Mutating a minibinder against maleylpyruvate isomerase

The target was maleylpyruvate isomerase from Microbacteriaceae.

Target sequence: MTGARTALGGPAEDLLLAYRGTAYFLRWLALLPERAYDEPGAPASECDRRTTIATVGYDARGWARLAEQLREGREHPATFAPGEREAAIVSGATLPPRALRHLVEHSAVHLAVEWRDLPASAWHGRSVDGTGQSLAIADTPWLRARQTWLAAVDLGSGASVADFPSAVLDRLMVEA

Starting binder sequence: SLEELIEEYKDKNPVLYELLKKAVEAAKKGDPEKVDEVIAKIFMEATKESKEFLDKAFEEIFKL

Predicted structure:
């Protein structure tokens, strides 16, 4: 069941989990020395550290762009054009460590501002990408929370699922 | 510095001022879970500030 407040604004519980996850991810990222950006992440991770970091940054940008377009009433709101997400992540994974960290920090603030500015009525909006699949903006806070909590573990620098709030664990178990 | 940002906002945004102080106090006590929780509250409460200010402030806050 989604949060009871989606009809009147953003889902407050999921937003809080997303912001906590952002802080959690960035704390573990801050502990990663620059030389380690090119070392393997967690053994279970499908992605290397640079790709994990770039993904966290660019997905925040995609969700922020969707929120902005919905606020503006754009006809074809989307997170990314076809192929754009994958190309951005591949390119972004080559950035110097300080640029990768900057990407994640600034995209997180950008996303928070766009969620803040989204009117209550626009929280019912969805992406329209022409594939028959669409993303509800109201789902993006949980998607962000899920991403940031799991990405911290994927970095492989000490974060553990034992750190996760019960709300995150419970939600992940339902999805499994 | 974060201390300079905190003092600058004492009168401008007292709610943000108190949250920033709580984050610093939690960091001094070595309580990173509490730091993360307070940072999340800062995101929730500092929503009326400009993006430019938030970028600058969070750059410092994320160093805690």
């Amino acid at each position: 069941m989604t949060g009871a407040r989606t009809a009147l604004g953003g889902p407050a519980e999921d937003l809080l989990l997303a912001y906590r996850g952002t802080a959690y991810f960035l704390r573990w990222l801050a502990l990663l020395p620059e030389r380690a950006y090119d070392e393997p992440g967690a053994p279970a991770s499908e992605c290397d550290r640079r790709t994990t970091i770039a993904t966290v940054g660019y997905d925040a940008r995609g969700w922020a762009r969707l929120a902005e377009q919905l606020r503006e009433g754009r006809e074809h709101p989307a997170t990314f054009a076809p192929g754009e997400r994958e190309a951005a992540i591949v390119s972004g994974a080559t950035l110097p460590p300080r640029a990768l960290r900057h990407l994640v920090e600034h995209s997180a603030v950008h996303l928070a501002v766009e969620w803040r500015d989204l009117p209550a009525s626009a929280w019912h909006g969805r992406s329209v990408d022409g594939t028959g699949q669409s993303l509800a903006i109201a789902d993006t806070p949980w998607l962000r929370a899920r991403q940031t909590w799991l990405a911290a573990v994927d970095l492989g620098s000490g974060a553990s699922v034992a750190d996760f709030p019960s709300a995150v664990l419970d939600r992940l178990m339902v999805e499994a | 510095s974060l201390e300079e940002l905190i003092e600058e906002y004492k009168d401008k945004n007292p709610v943000l001022y108190e949250l920033l102080k709580k984050a610093v106090e939690a960091a001094k006590k070595g309580d990173p879970e509490k730091v993360d929780e307070v940072i999340a509250k800062i995101f929730m409460e500092a929503t009326k500030e400009s993006k430019e200010f938030l970028d600058k402030a969070f750059e410092e806050i994320f160093k805690l």

Every structure and binding outcome described here came from computation rather than experiment.

Candidate 1. Asp36→Tyr replaced a residue in binder helix 3 that rested against target Ala23 and formed a salt bridge with target Arg27. After this mutation, the binder was predicted to hold the target far more loosely than the starting design, which served as the reference. No reliable binding pose emerged. The lost negative charge, the added bulk or both were probably responsible.

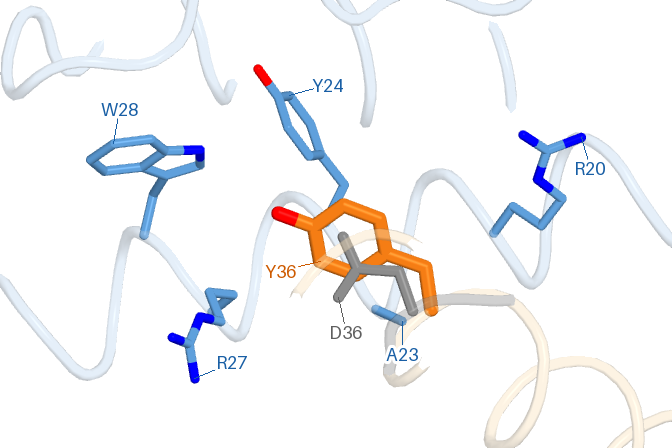
Asp36→Tyr, with the old side chain gray, the new one orange and target residues, including Ala23 and Arg27, blue. Dashes in these pictures mark polar contacts in a single prediction; only those that persist from model to model count as bonds in the text.

Candidate 2. Phe58→Tyr + Phe62→Leu altered binder helix 4, where Phe58 had touched target Val109 and Phe62 had touched target Leu26 and Glu105. Were the pair adopted, the predicted hold would be much weaker. The binder could not be placed with confidence. This largely nonpolar patch may have disfavored an added hydroxyl or needed the full ring at position 62, but the effects were not separated.

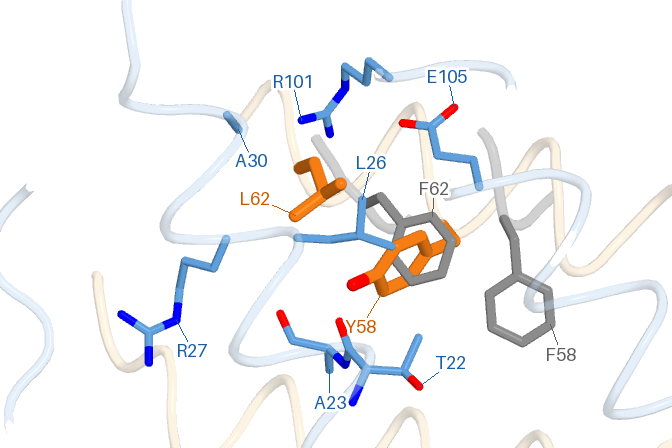
Phe58→Tyr + Phe62→Leu laid onto the reference pose, near target Leu26 and Glu105.

Candidate 3. Asp36→Trp put an indole in place of the binder carboxylate beside target Ala23 and Arg27. The computed verdict was a severely impaired binder. Its pose was uncertain, as with tyrosine, suggesting that a large neutral ring could not stand in for a small acid next to the arginine.

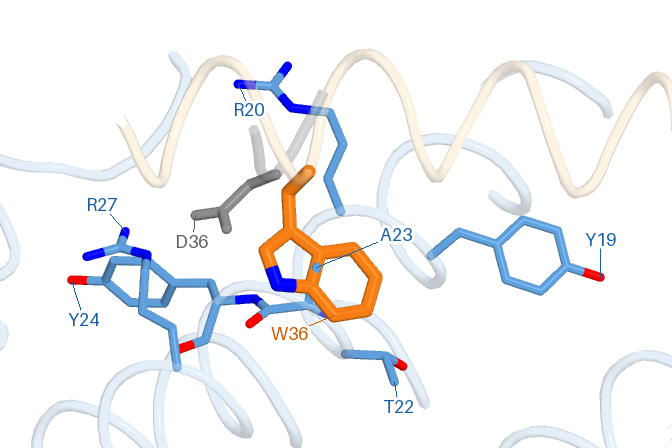
Asp36→Trp laid onto the reference pose, near target Ala23, Tyr24 and Arg27.

Candidate 4. Phe43→Val shortened a helix 3 side chain that lay against target Tyr19, Thr22 and Ala112. After the change, the modelled grip was far looser than that of the reference. Valine reached only Tyr19. Binder Phe62 gained contact with target Ala23, but binder Glu37 lost its salt bridge to target Arg20, and helix 4 lost interactions with target His106 and His110. The ring had probably filled a space that helped seat both helices.

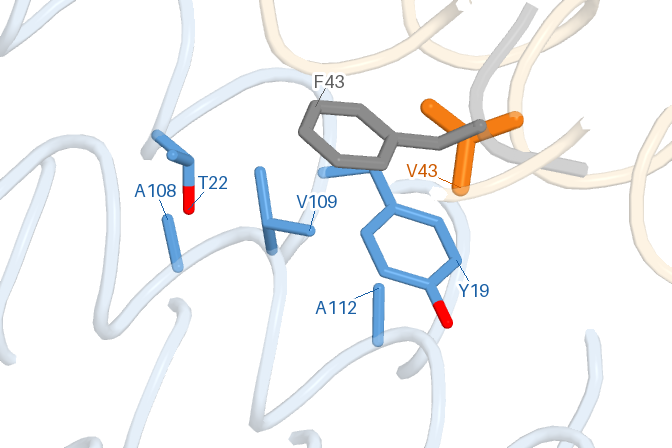
Phe43→Val with target Tyr19, Thr22 and Ala112.

Candidate 5. Lys22→Glu reversed a charge in binder helix 2, at a position with no lasting target contact. With this mutation adopted, the target was expected to be held about equally tightly, and the reference stayed unchanged. Glutamate likewise found no steady partner, which probably explained the indifference to charge.

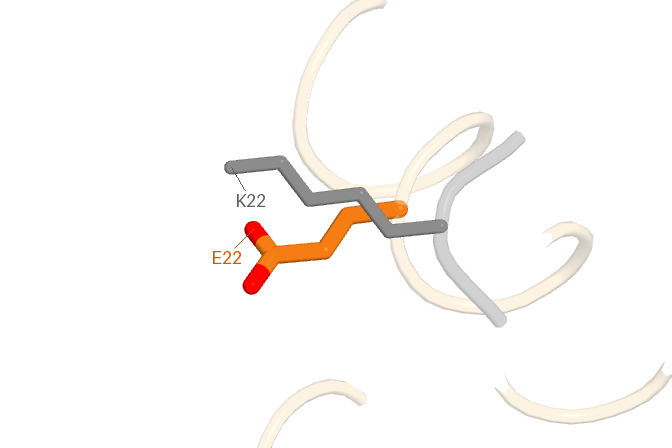
Lys22→Glu, with no target residue near enough to be drawn.

Candidate 6. Glu59→Ser changed a helix 4 residue that only grazed target Glu105. The predicted verdict was an improved binder, and it became the reference. Serine also just brushed Glu105, while binder Asp55 stopped packing against target His106. These contacts did not explain the gain, although removing an acid near Glu105 may have eased charge repulsion.

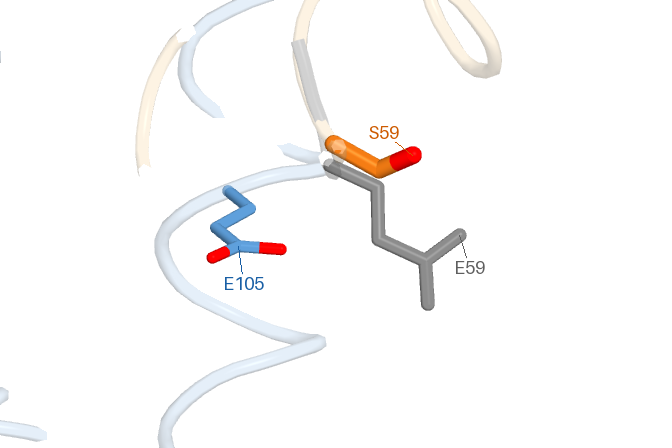
Glu59→Ser beside target Glu105.

Candidate 7. Met44→Phe, made with Ser59 in place, replaced a flexible helix 3 side chain lying on target Leu16 and Tyr19. Afterward, the binder was predicted to hold on more loosely than the reference. Yet the ring kept both contacts and added target Ala12 and Leu15, while binder Phe43 gained target Thr22 and Val109. The contacts therefore did not account for the decline; perhaps methionine conformed to this surface more easily than a rigid ring.

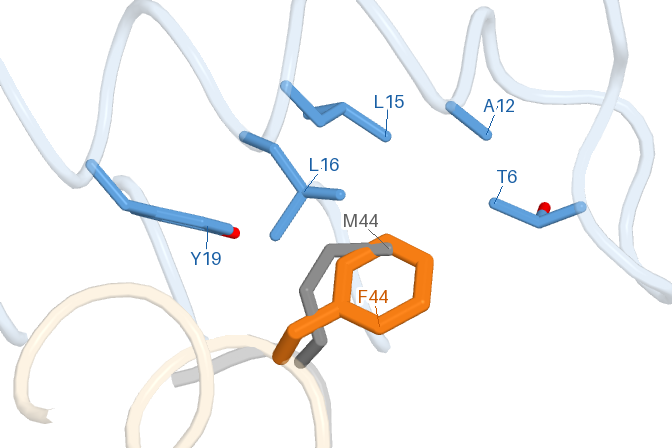
Met44→Phe with target Ala12, Leu15, Leu16 and Tyr19.

Candidate 8. Lys51→Glu + Asp55→Gln altered helix 4. In the reference, binder Lys51 leaned on target Val113, and binder Asp55 scarcely reached target His106 and Val109. Were both adopted, the target would be held more tightly, according to the prediction, and this candidate became the reference. Glu51 kept the Val113 contact and both packed against and hydrogen-bonded to target His110. Gln55 settled against His106 and Val109 and hydrogen-bonded to the His106 backbone. Binder Phe43 and Phe62 also gained contact with Val109. An acceptor for histidine and a longer side chain able to donate to the backbone plausibly suited this target helix, though neither mutation could be credited alone.

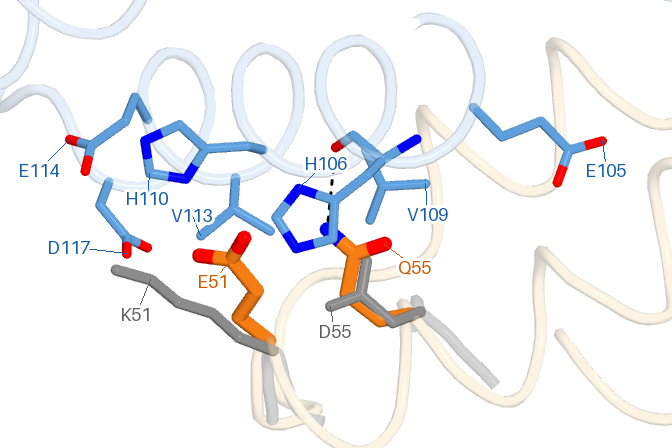
Lys51→Glu + Asp55→Gln with target His106, Val109, His110 and Val113.

Candidate 9. Pro32→Gly removed a helix 3 ring that rested on target Arg27. The computed verdict was an equivalent binder, and the mutation was not kept. The glycine backbone hydrogen-bonded to Arg27, and binder Asp36 gained contact with target Tyr24, possibly offsetting the lost proline packing.

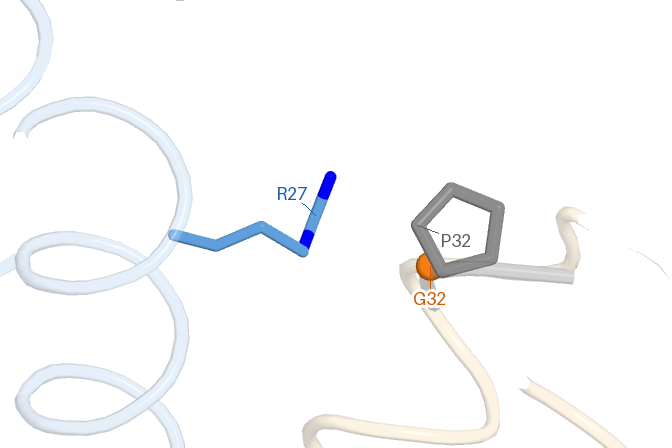
Pro32→Gly beside target Arg27.

Candidate 10. Lys41→Glu + Phe43→Tyr changed helix 3, where Lys41 skimmed target Leu16 and Phe43 sat against target Tyr19, Val109 and Ala112. After both mutations, the predicted hold was about as tight as that of the reference, which was retained. Glu41 made no stable contact, while Tyr43 kept the ring's partners and added target Thr22 and Ala108. Binder Glu37 and Phe62 lost their packing against target Arg20 and Val109, respectively. Preserving an aromatic ring probably made the pair tolerable.

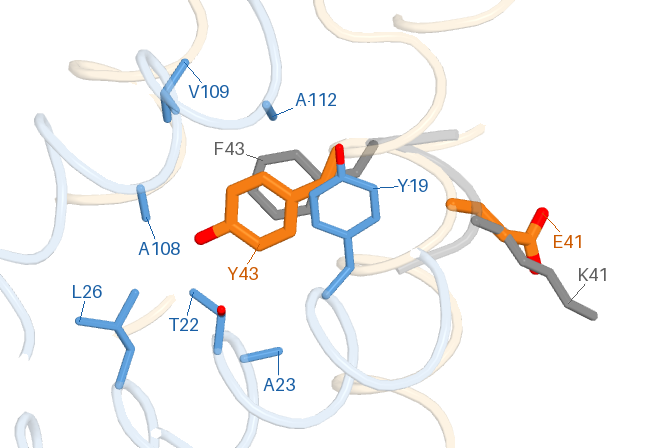
Lys41→Glu + Phe43→Tyr with target Tyr19, Thr22, Ala108, Val109 and Ala112.

Candidate 11. Pro32→Tyr + Ile39→Phe enlarged helix 3 residues that touched target Arg27 and Ala23, respectively. With these adopted, the target was expected to be held far more weakly. Both contacts survived, and Phe39 also reached target Thr22. However, binder Glu37 parted from target Arg20, and binder Ala46 lost its backbone hydrogen bond to target Arg116. Either ring may have kept the helix from lying close.

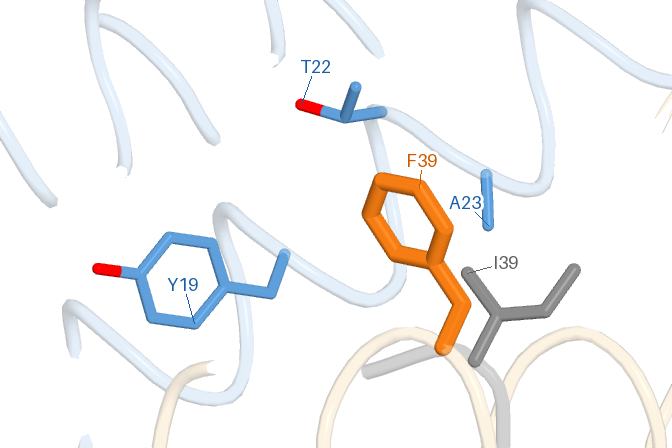
Ile39→Phe with target Tyr19, Thr22 and Ala23.

Candidate 12. Asp36→Tyr + Glu51→Asn replaced the binder acids that paired with target Arg27 and His110, respectively. The predicted verdict was a greatly impaired binder, with no dependable pose. Tyr36 alone had had a similar effect in candidate 1 and was probably sufficient here, leaving the effect of Asn51 unknown.

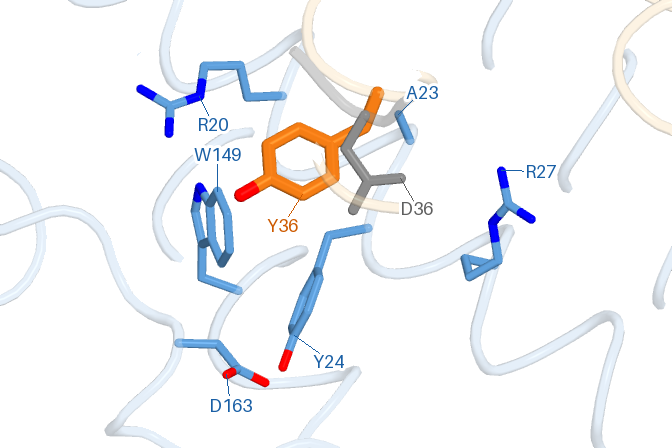
Asp36→Tyr with target Arg20, Ala23, Tyr24 and Arg27.

Candidate 13. Ile39→Val trimmed one carbon from the helix 3 side chain covering target Ala23. After this trim, the modelled binder held on more loosely than the reference. Valine still touched Ala23, so the contacts offered no clear explanation. Isoleucine may simply have filled the space above the small alanine more completely.

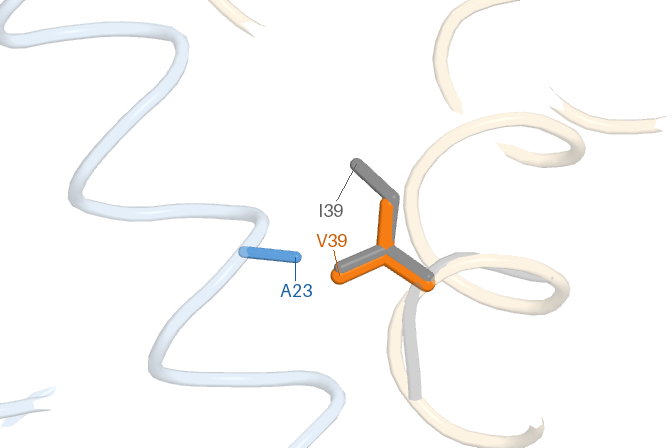
Ile39→Val beside target Ala23.

Candidate 14. Phe43→Leu + Ala46→Trp changed the binder ring lying on target Tyr19, Val109 and Ala112, along with a loop residue whose backbone bonded to target Arg116. Were the pair adopted, the computed hold would be far weaker. Leu43 kept the ring's partners and added target Thr22, while Trp46 kept the backbone bond and reached target Val109 and Val113. The binder shifted, however, gaining some contacts but losing the Glu37 salt bridge to target Arg20 and the Glu49 backbone bond to target Arg116. Loss of the flat ring, crowding by tryptophan or both may have displaced it.

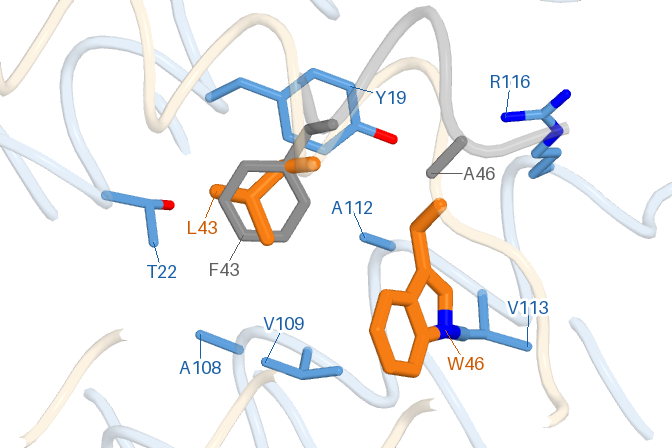
Phe43→Leu + Ala46→Trp with target Tyr19, Val109, Val113 and Arg116.

Candidate 15. Asp36→Glu + Gln55→Asp lengthened the binder acid paired with target Arg27 and reverted the glutamine bonded to the backbone of target His106. The modelled verdict was a much impaired binder. Glu36 kept the salt bridge and lay against target Ala23, Tyr24 and Arg27, and Asp55 hydrogen-bonded to His106. Meanwhile, binder Glu37 lost target Arg20, and binder Phe62 lost target Val109. Length may have mattered as well as charge at position 36, but the reversion could also have contributed.

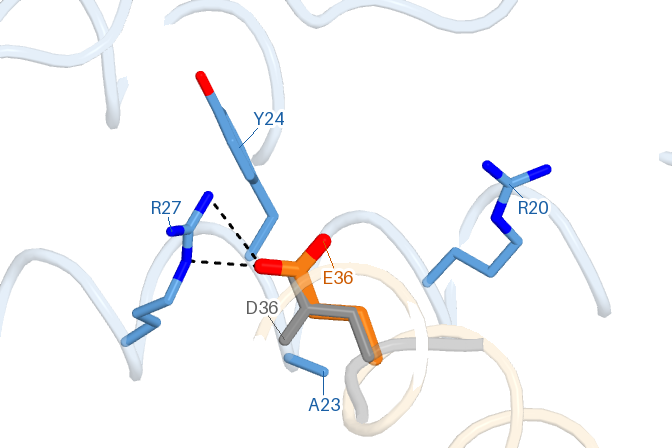
Asp36→Glu with target Arg20, Ala23, Tyr24 and Arg27.

Candidate 16. Glu49→Ile + Glu51→Arg replaced a loop residue whose backbone bonded to target Arg116 and the helix 4 acid touching target His110 and Val113. After these mutations, the predicted grip was looser than that of the reference. Ile49 had no steady partner, while Arg51 hydrogen-bonded to target His106 and lay against target Val109 and His110. The pose moved, bringing binder Lys48 near the like-charged target Arg71 and breaking the bonds from binder Glu37 and Gln55 to target Arg20 and His106. A more positive binder surface probably suited this arginine-rich site less well.

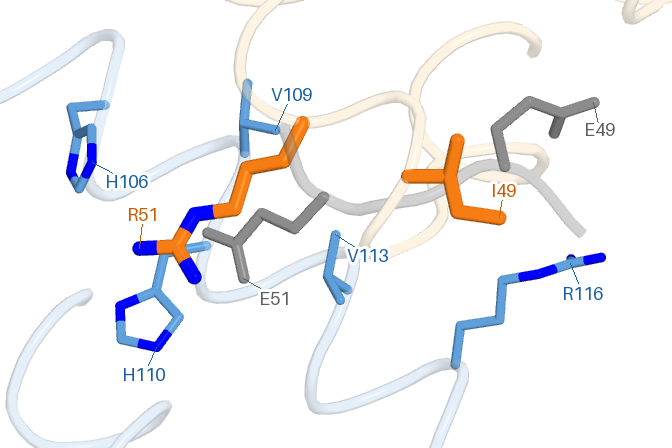
Glu49→Ile + Glu51→Arg with target His106, Val109, His110 and Arg116.

The best design overall was candidate 8, which carried Lys51→Glu + Asp55→Gln + Glu59→Ser. It had a confidently modelled interface and was predicted to bind far better than the starting design.

Final binder sequence: SLEELIEEYKDKNPVLYELLKKAVEAAKKGDPEKVDEVIAKIFMEATKESEEFLQKAFSEIFKL

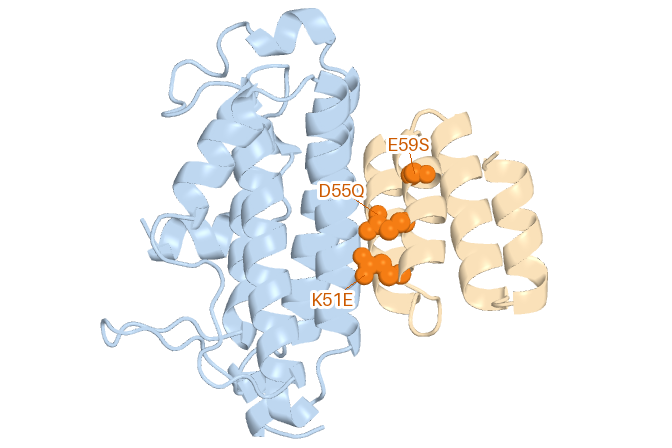
The final complex, with the target pale blue, the binder pale orange and side chains that differ from the start shown as orange spheres.

The predictions favored a closely fitted nonpolar core: an aromatic ring at binder position 43 against target Tyr19, Val109 and Ala112, isoleucine at 39 over target Ala23, flexible methionine at 44 beside target Tyr19, and phenylalanines at 58 and 62 across target Val109 and Leu26. Around this core, they favored binder Asp36 and Glu37 opposite target Arg27 and Arg20, and a loop backbone within reach of target Arg116. Glu37 was never mutated, but loss of its salt bridge repeatedly accompanied weaker predicted binding. On helix 4, they favored Glu51 and Gln55 together as hydrogen-bond partners for target His110 and His106, and a small neutral serine at 59 near target Glu105.

The predictions disfavored aromatic residues at binder positions 36 and 44, valine at 39 or 43, and combinations that added bulk at 32 and 39 or at 46, or made the region around 49 and 51 more positive. Extra contacts at a mutated site were no guarantee of tighter predicted binding, especially when polar interactions elsewhere were lost.